# Designing a minibinder against an HTH domain protein

Target, an HTH domain protein: MRTVRDESGRRYLLVKRSSDSSLVRDPRTGEERYVENDRLDAADGESPLETSARRISSPVRRILTAVPNERALGLLVEFYDRGPLPARSLVSAYDLCESDLHGLLAEFRAAGLIEERTVAGERGYGLTGTAQDGLASLVGDAEQ

Starting binder: RKRYSSDNLSDEELEKIFERSLEYLERKREYYKKQPNKKESIERFKLVVKYKIEDMRDFYDGDYSESEYEELEKFLQ

Predicted starting complex, target first:
């Protein structure tokens, strides 16, 4: 199975190639349709598994690929429930050693899930819009 | 100086935190080396190193020498 794209750059899974048209599957909807072969190109550098993952929204995929364990996921949920938190309060509040906590915060920043905030005059962190959207989707919060 | 956890840390505790930080960065270097997209993985690892050092400089202000930070910064190379 291969990834193909249309003239707009939208990605599909190539299900069946025929002489004039091909059956493609939209990963977001699971819907299949025939598209003329002259409107499709091979997608460079994207595996069919990466295309299949597009069924899950980009914000949610970013969370799922950045979180190594349940405690890390729980820290994101704490930011979601409580809003921005001072960095020092995280050290005292949770059962994590400081070096592991700072490493996890660095990885969340590098993944675009948290950003620096000033909280009551101290350095802290809060969710990015991307992480907020992803967590709202995961917990089923209607307010998002 | 008065801070929350760092002001209460002994020299032994600070040394353990530094040693665990080196171990963490080494573990992450090996993790990112195994990823299929080498260019993206290298850039992601360098961001992790940059942000971890930045956090340590702020949180442990005055607790570590520049020589100790230079050791951590070797991971950027």
């Amino acid at each position: 199975m291969r990834t193909v794209r249309d003239e707009s750059g939208r990605r599909y899974l190539l299900v069946k190639r025929s002489s004039d048209s091909s059956l493609v599957r939209d990963p977001r909807t699971g819907e299949e349709r025939y598209v003329e072969n002259d409107r499709l190109d091979a997608a460079d550098g994207e595996s069919p598994l990466e295309t299949s993952a597009r069924r899950i929204s980009s914000p949610v995929r970013r969370i799922l690929t950045a979180v190594p364990n349940e405690r890390a996921l729980g820290l994101l949920v704490e930011f979601y429930d409580r809003g921005p938190l001072p960095a020092r309060s995280l050290v005292s509040a949770y059962d994590l050693c400081e070096s592991d906590l700072h490493g996890l915060l660095a990885e969340f920043r590098a993944a675009g899930l948290i950003e620096e905030r000033t909280v009551a005059g101290e350095r802290g962190y809060g969710l990015t819009g991307t992480a907020q959207d992803g967590l709202a989707s995961l917990v089923g919060d209607a307010e998002q | 100086r008065k801070r929350y956890s760092s002001d209460n840390l002994s020299d032994e505790e600070l040394e353990k935190i530094f040693e665990r930080s080196l171990e963490y960065l080494e573990r992450k270097r090996e993790y990112y080396k195994k990823q299929p997209n080498k260019k993206e993985s290298i850039e992601r690892f360098k961001l992790v190193v940059k942000y971890k050092i930045e956090d340590m400089r702020d949180f442990y202000d005055g607790d570590y020498s520049e020589s100790e930070y230079e050791e951590l910064e070797k991971f950027l190379q």

All structures and effects on binding described here are a model's predictions, and none was measured.

## The second helix and its neighbouring loops

Round 1 made the mutation D58Y in the binder's second helix, where the aspartate had packed against target R123 and formed a salt bridge with it. The variant ranked far higher than the start and became the running best. Y58 gave up the salt bridge but still lay against R123, and binder Y4 gained contacts with target E98 and H102, while a few others were lost. An aromatic ring offers arginine a broad surface, which may have been worth more than an exposed charge pair.

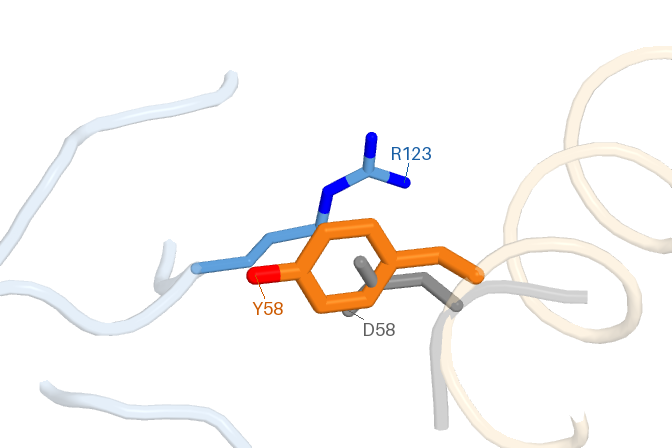
D58Y beside target R123, with the old side chain in gray, the new one in orange and target residues in blue. These views use one predicted model apiece and draw its polar contacts as dashes; a bond that most other predictions lack is treated as absent in the text.

Round 2 introduced K52Y, replacing a second-helix lysine that rested on target H102 and G103. This design was superior by the score and took over as the running best. Y52 kept both contacts and added target A106. Binder I17 also reached target E98, although Y4 lost its recent gains. Glycine and alanine leave a shallow patch on a helix, and a flat ring probably covered it better than a flexible, charged chain.

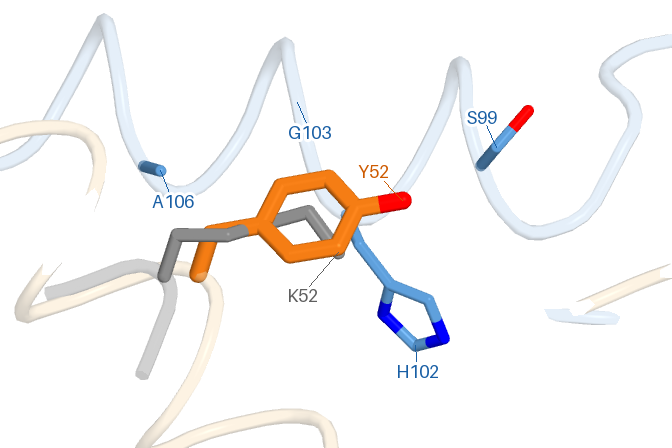
K52Y with target S99, H102, G103 and A106.

Round 3 combined D7N+R44L+Y52L+E54H. In the binder, D7 had no lasting target contact, R44 lay on target A110, Y52 covered the shallow patch, and E54 formed salt bridges with target R109 and R123. The combination ranked far lower and was discarded. L44 still touched A110, but L52 only grazed the patch, and H54 retained just a hydrogen bond to R123. Poorer coverage and lost charge pairing were both plausible causes, and this round could not separate them.

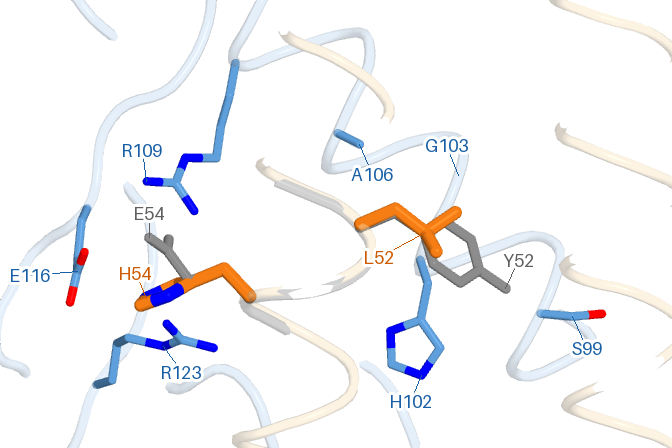
Y52L and E54H near target H102, G103, A106, R109 and R123.

Round 4 tested S5G in the binder's N-terminal loop, at a serine with no consistent target contact. The score was essentially unchanged, so the serine stayed. G5 made no steady contact either, and a new touch between binder Y4 and target V91 brought no evident benefit.

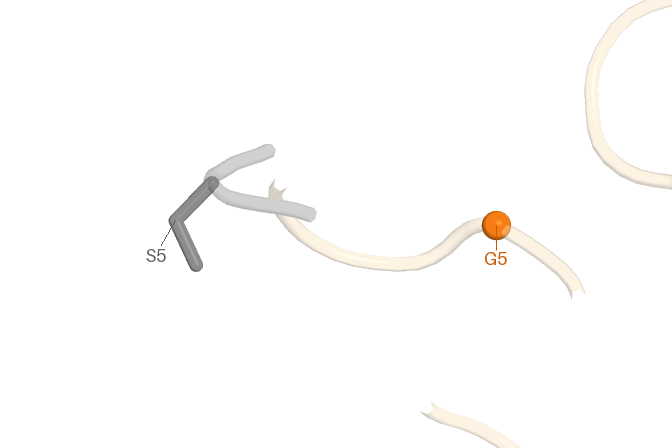
S5G, with the old binder laid onto the new pose and no target residue near enough to draw.

Round 5 brought together D7E+Y51N+E54D+D55E. Binder D7 had no stable partner, while Y51 lay across target A106, R109 and A110. E54 paired with target R109 and R123, and D55 had a salt bridge to R123 and a hydrogen bond to target Y125. The variant ranked higher, and all four mutations entered the running best.

N51 gave up A110 but hydrogen-bonded to the backbone of A106, and D54 preserved both salt bridges. The longer E55 lost its salt bridge but packed on target H102 and Y125, keeping the hydrogen bond. E7 remained without a partner. A better fit among these polar groups may have explained the gain, though no single mutation could be credited.

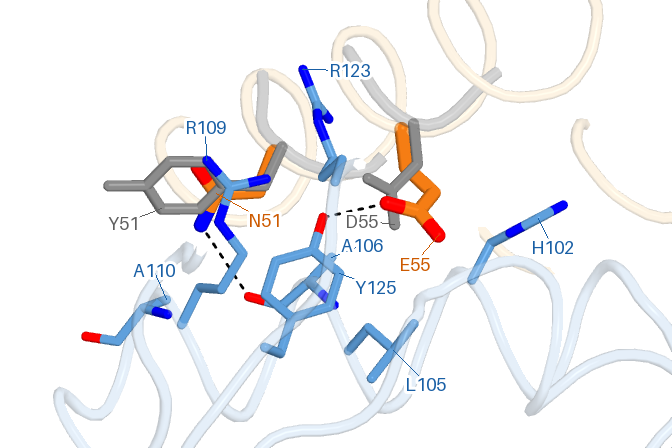
D55E and Y51N among target H102, A106, R109, A110, R123 and Y125.

## Where both helices meet the target

Round 6 applied Y24W+Y52M+E55D+M56L. Y24, in the binder's first helix, had packed on target G103 and hydrogen-bonded to its backbone. Y52 covered the shallow patch, E55 lay on target H102 and Y125, and M56 had no regular contact. The result was inferior by the score and was not kept. W24 reached target E107 but lost the backbone bond, D55 hydrogen-bonded to H102 and Y125, and L56 touched H102. M52 held only H102, so uncovering the patch was one likely cost.

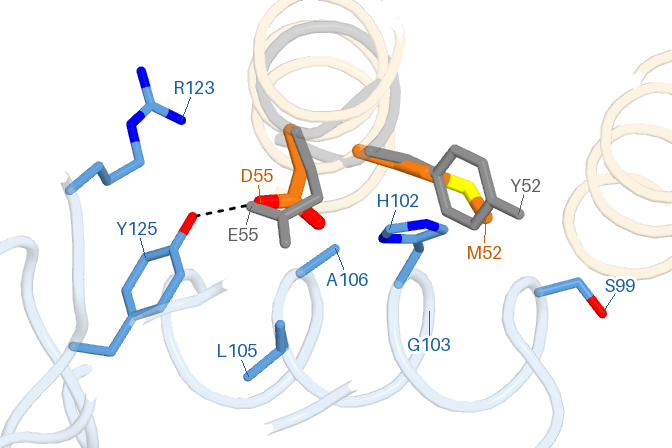
E55D and Y52M with target H102, G103, A106, R123 and Y125.

In round 7 the mutations were E7Q+S21Q+Y24S+D54R. Binder E7 had no steady partner, S21 brushed target S99, Y24 sat on target G103, and D54 bridged target R109 and R123. This variant ranked far below the running best and was rejected. The model could not place it reliably, so no new contacts could be read. Putting an arginine beside two target arginines may have caused repulsion, and removing the ring at position 24 could have added to the damage.

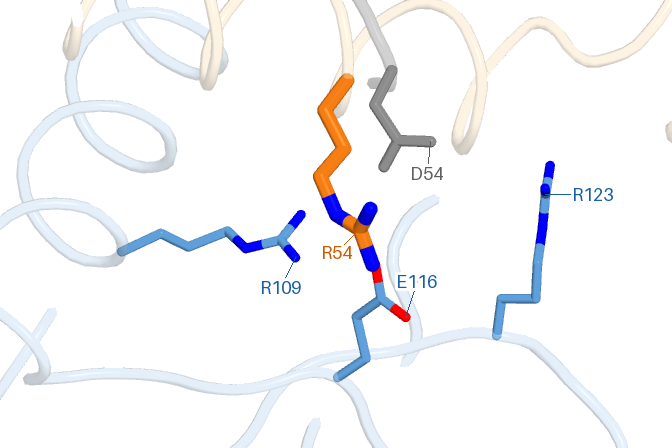
D54R with target R109, E116 and R123.

Round 8 made the conservative mutation K28R in the first helix, where the lysine packed against target E107 and formed a salt bridge with it. The two designs ranked about level, and K28 was retained. R28 kept the salt bridge without the packing, suggesting that either basic residue could serve this glutamate.

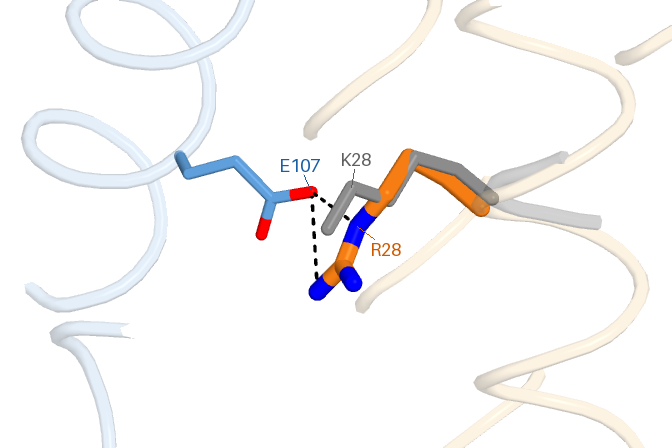
K28R beside target E107.

Round 9 turned to F59L at the end of the second helix. The phenylalanine touched target A87, R88, V91 and H102, and its backbone hydrogen-bonded to R88. The score hardly moved, leaving the running best in place. L59 preserved everything except the H102 contact, so a smaller hydrophobic side chain appeared sufficient here.

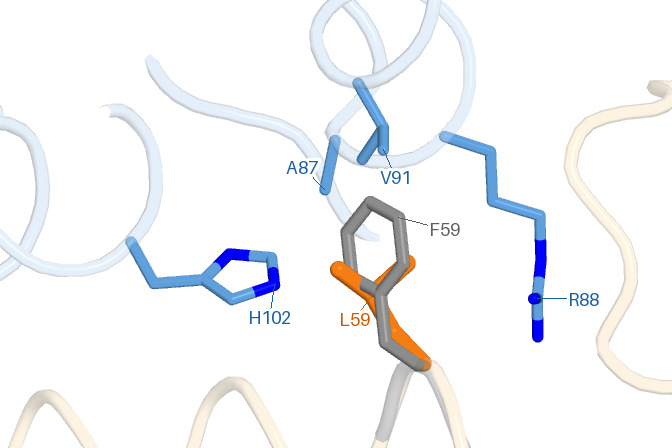
F59L among target A87, R88, V91 and H102.

Round 10 used Y52F to remove the hydroxyl from the ring covering target H102, G103 and A106. The variant was comparable by the score and was not adopted. F52 still packed on H102 and G103, though no longer on A106. The ring therefore seemed to matter more than its hydroxyl.

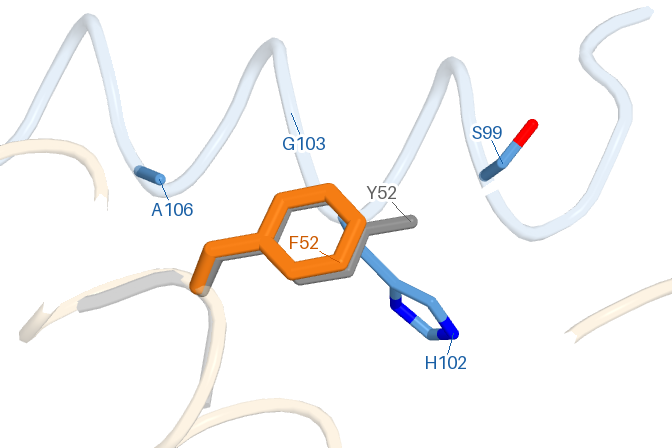
Y52F with target S99, H102, G103 and A106.

Round 11 placed R20Y in the first helix, where the arginine only skimmed target S99. It ranked lower, and R20 stayed. Y20 packed on S99 and hydrogen-bonded to target D100, and binder Y24 and Y60 also gained contacts, while I17 lost its hold on target E98. The contacts did not readily explain the decline, a reminder that a longer list of them need not mean stronger predicted binding.

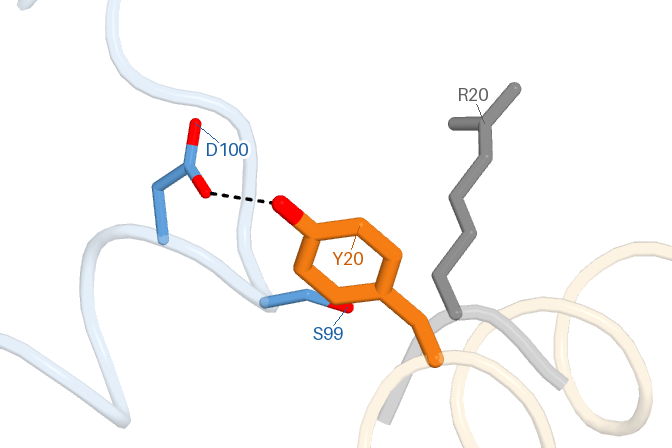
R20Y beside target S99 and D100.

Round 12 combined S6G+Y32M+V48A+E55K. Binder S6 grazed target R88, Y32 hydrogen-bonded to target E107, V48 packed on that same glutamate, and E55 contacted target H102 and Y125. The design was far inferior by the score and was dropped. Its placement was too uncertain to assign contacts. A lysine near target R109 and R123 may have been repelled, but two contacts with E107 had been put at risk at the same time.

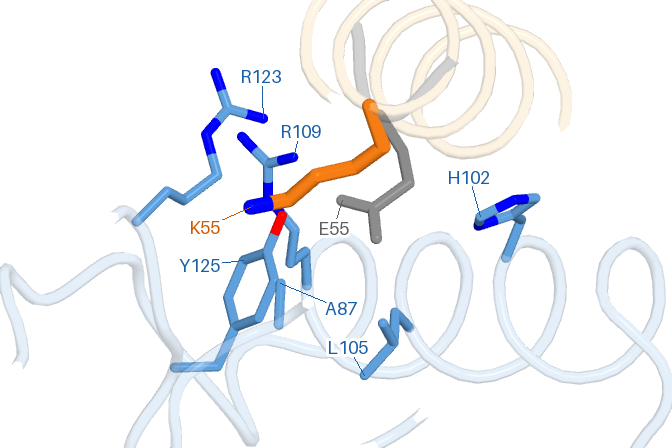
E55K, with the variant laid onto the earlier design's pose, near target H102, R109, R123 and Y125.

Round 13 tried Y24W+N51Y+E55D+F59Y. Binder Y24 and N51 had hydrogen-bonded to the target backbone at G103 and A106, respectively. E55 lay on target H102 and Y125, and F59 on target A87, R88, V91 and H102. The variant ranked about even with the running best, which was kept.

Both backbone bonds disappeared, but W24 spread over target S99, G103 and E107, and Y51 regained target A110. D55 formed salt bridges with target R109 and R123, and Y59 shifted toward R123. Gains and losses may have cancelled. Because Y24W and E55D were tolerated here, suspicion for round 6 moved toward Y52M or M56L, although the differing backgrounds left this uncertain.

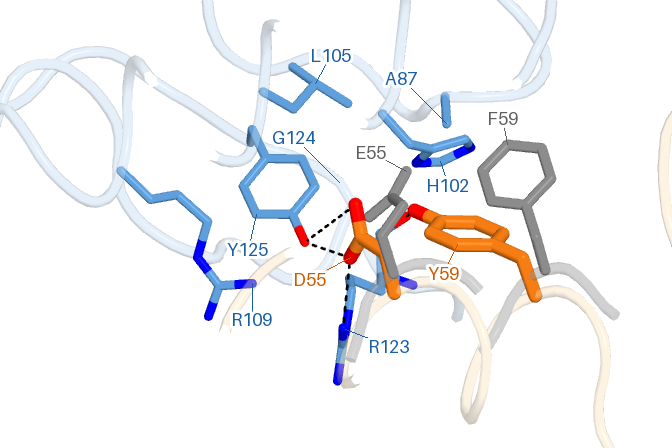
E55D and F59Y near target A87, H102, R109, R123 and Y125.

## The rim of the interface

Round 14 revisited the binder arginine that skimmed target S99, this time with R20N. No real difference in score emerged, and the mutation was set aside. N20 touched S99 just as lightly. The position thus seemed not to need a positive charge, and loss of that charge was unlikely to explain the tyrosine's result in round 11.

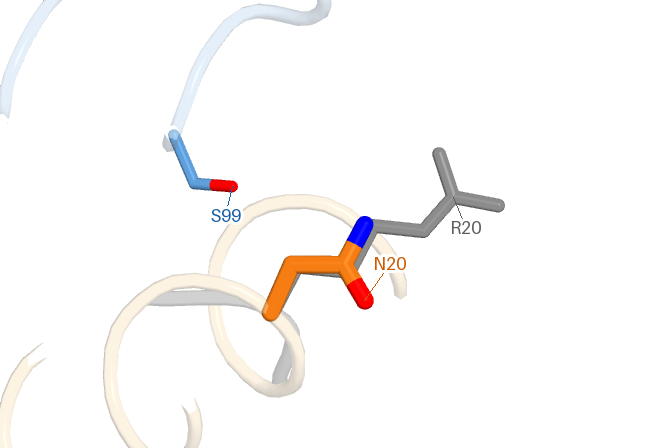
R20N beside target S99.

Round 15 examined R44Y in the second helix, where the arginine lay on target A110 and A111. The ranking stayed much the same, so R44 remained. Y44 kept both contacts and added hydrogen bonds to the target backbone at E107 and A111. Such bonds at an exposed edge may have done little more than replace bonds to water.

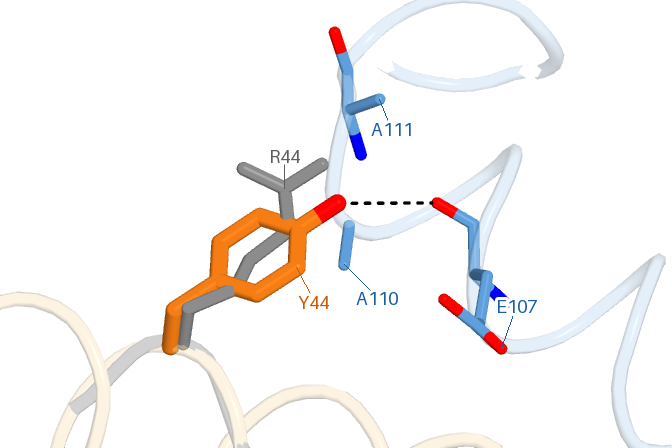
R44Y with target E107, A110 and A111.

## The surface around target H102

Round 16 made E55I, replacing the glutamate that packed on target H102 and Y125 and hydrogen-bonded to the latter. The variant was on a par with the running best and was not carried forward. I55 lost Y125 but packed against target H102, L105 and A106. Hydrophobic contact apparently made up for the polar bond, so an acid was not essential here.

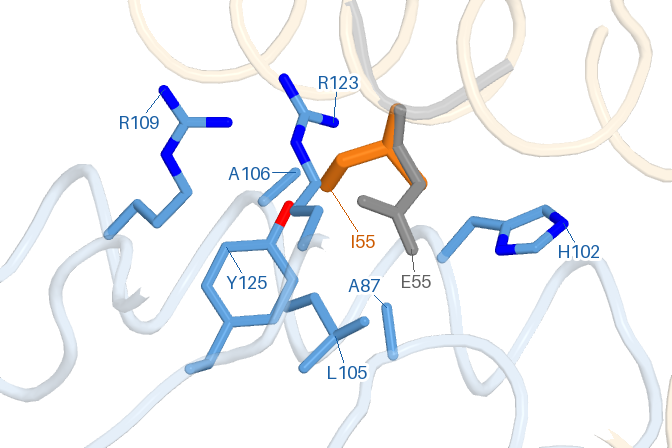
E55I among target H102, L105, A106 and Y125.

Round 17 enlarged the binder ring that touched target A87, R88, V91 and H102, through F59W. By the score this was inferior, and phenylalanine was retained. W59 reached target L101 but lost both the packing and the backbone hydrogen bond with R88. Leucine had kept those interactions and held its rank, so the bulkier indole may have fitted this site poorly.

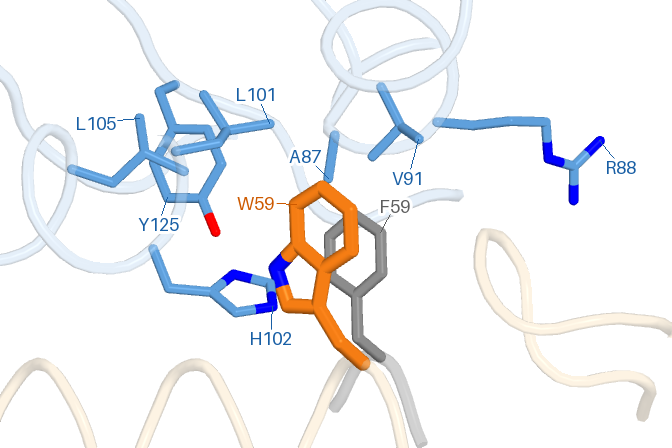
F59W with target A87, R88, V91, L101 and H102.

Round 18 introduced I17Y in the first helix, where the isoleucine packed on target E98. The design ranked below the running best and was discarded. Y17 still touched E98, and binder Y24 and E55 gained hydrogen bonds, but binder Y60 no longer packed on target H102. The larger ring might have disturbed that neighbouring contact, although the evidence was indirect.

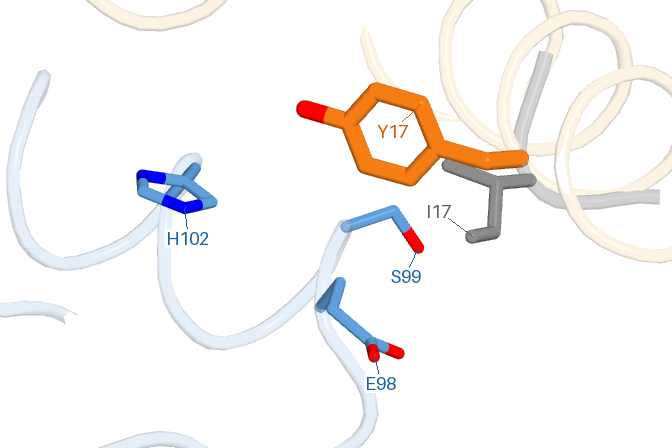
I17Y near target E98, S99 and H102.

Round 19 combined E7I+Y58W+F59Y+Y60F. Binder E7 had no steady contact, Y58 lay on target R88 and R123, F59 occupied its site by target V91, and Y60 packed on and hydrogen-bonded to target H102. The variant ranked far lower and was rejected. I7 found no partner, while W58 added target A87 and Y59 added target E98, but both lost their backbone bonds to R88. F60 left H102 for E98. Together, the lost hydrogen bonds may have loosened this end of the interface, though no mutation was tested alone.

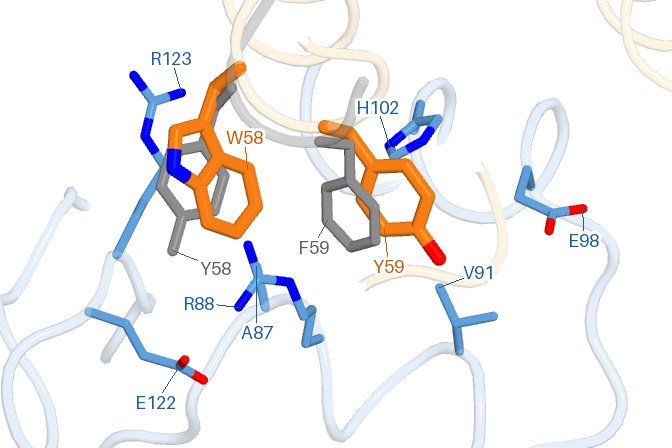
F59Y and Y58W among target A87, R88, V91, E98, H102 and R123.

## What the target asks of a binder

The best design overall came from round 5 and carried D7E+Y51N+K52Y+E54D+D55E+D58Y. It ranked far higher than the start, and its interface was predicted with confidence.

Final binder: RKRYSSENLSDEELEKIFERSLEYLERKREYYKKQPNKKESIERFKLVVKNYIDEMRYFYDGDYSESEYEELEKFLQ

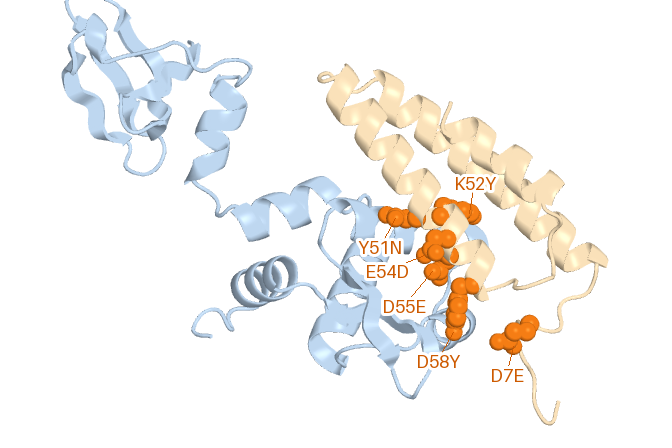
The final complex, with the target in pale blue, the binder in pale orange and side chains that differ from the start as orange spheres.

The predictions favored an interface carried mainly by the binder's second helix. The clearest preferences were for tyrosine at position 58, against target R88 and R123, and for tyrosine or phenylalanine at 52, over target H102 and G103. Position 59 suited phenylalanine or leucine beside target A87 and V91. An acid at 54, facing target R109 and R123, was present in every design that held its rank, whereas 55 accepted an acid or isoleucine.

Supporting contacts came from a ring at binder position 24 over target G103, a basic residue at 28 beside target E107, and Y60 on target H102. Y32 and V48 also met E107, and N51 bonded to the target backbone at A106, although none of these three was tested alone.

The predictions argued against tryptophan at 59 and tyrosine at 17 or 20. Less certainly, because the evidence came from combined mutations, they disfavored positive charge at 54 or 55, loss of the ring at 52, and changes at 58 to 60 that gave up the hydrogen bonds to target R88 and H102.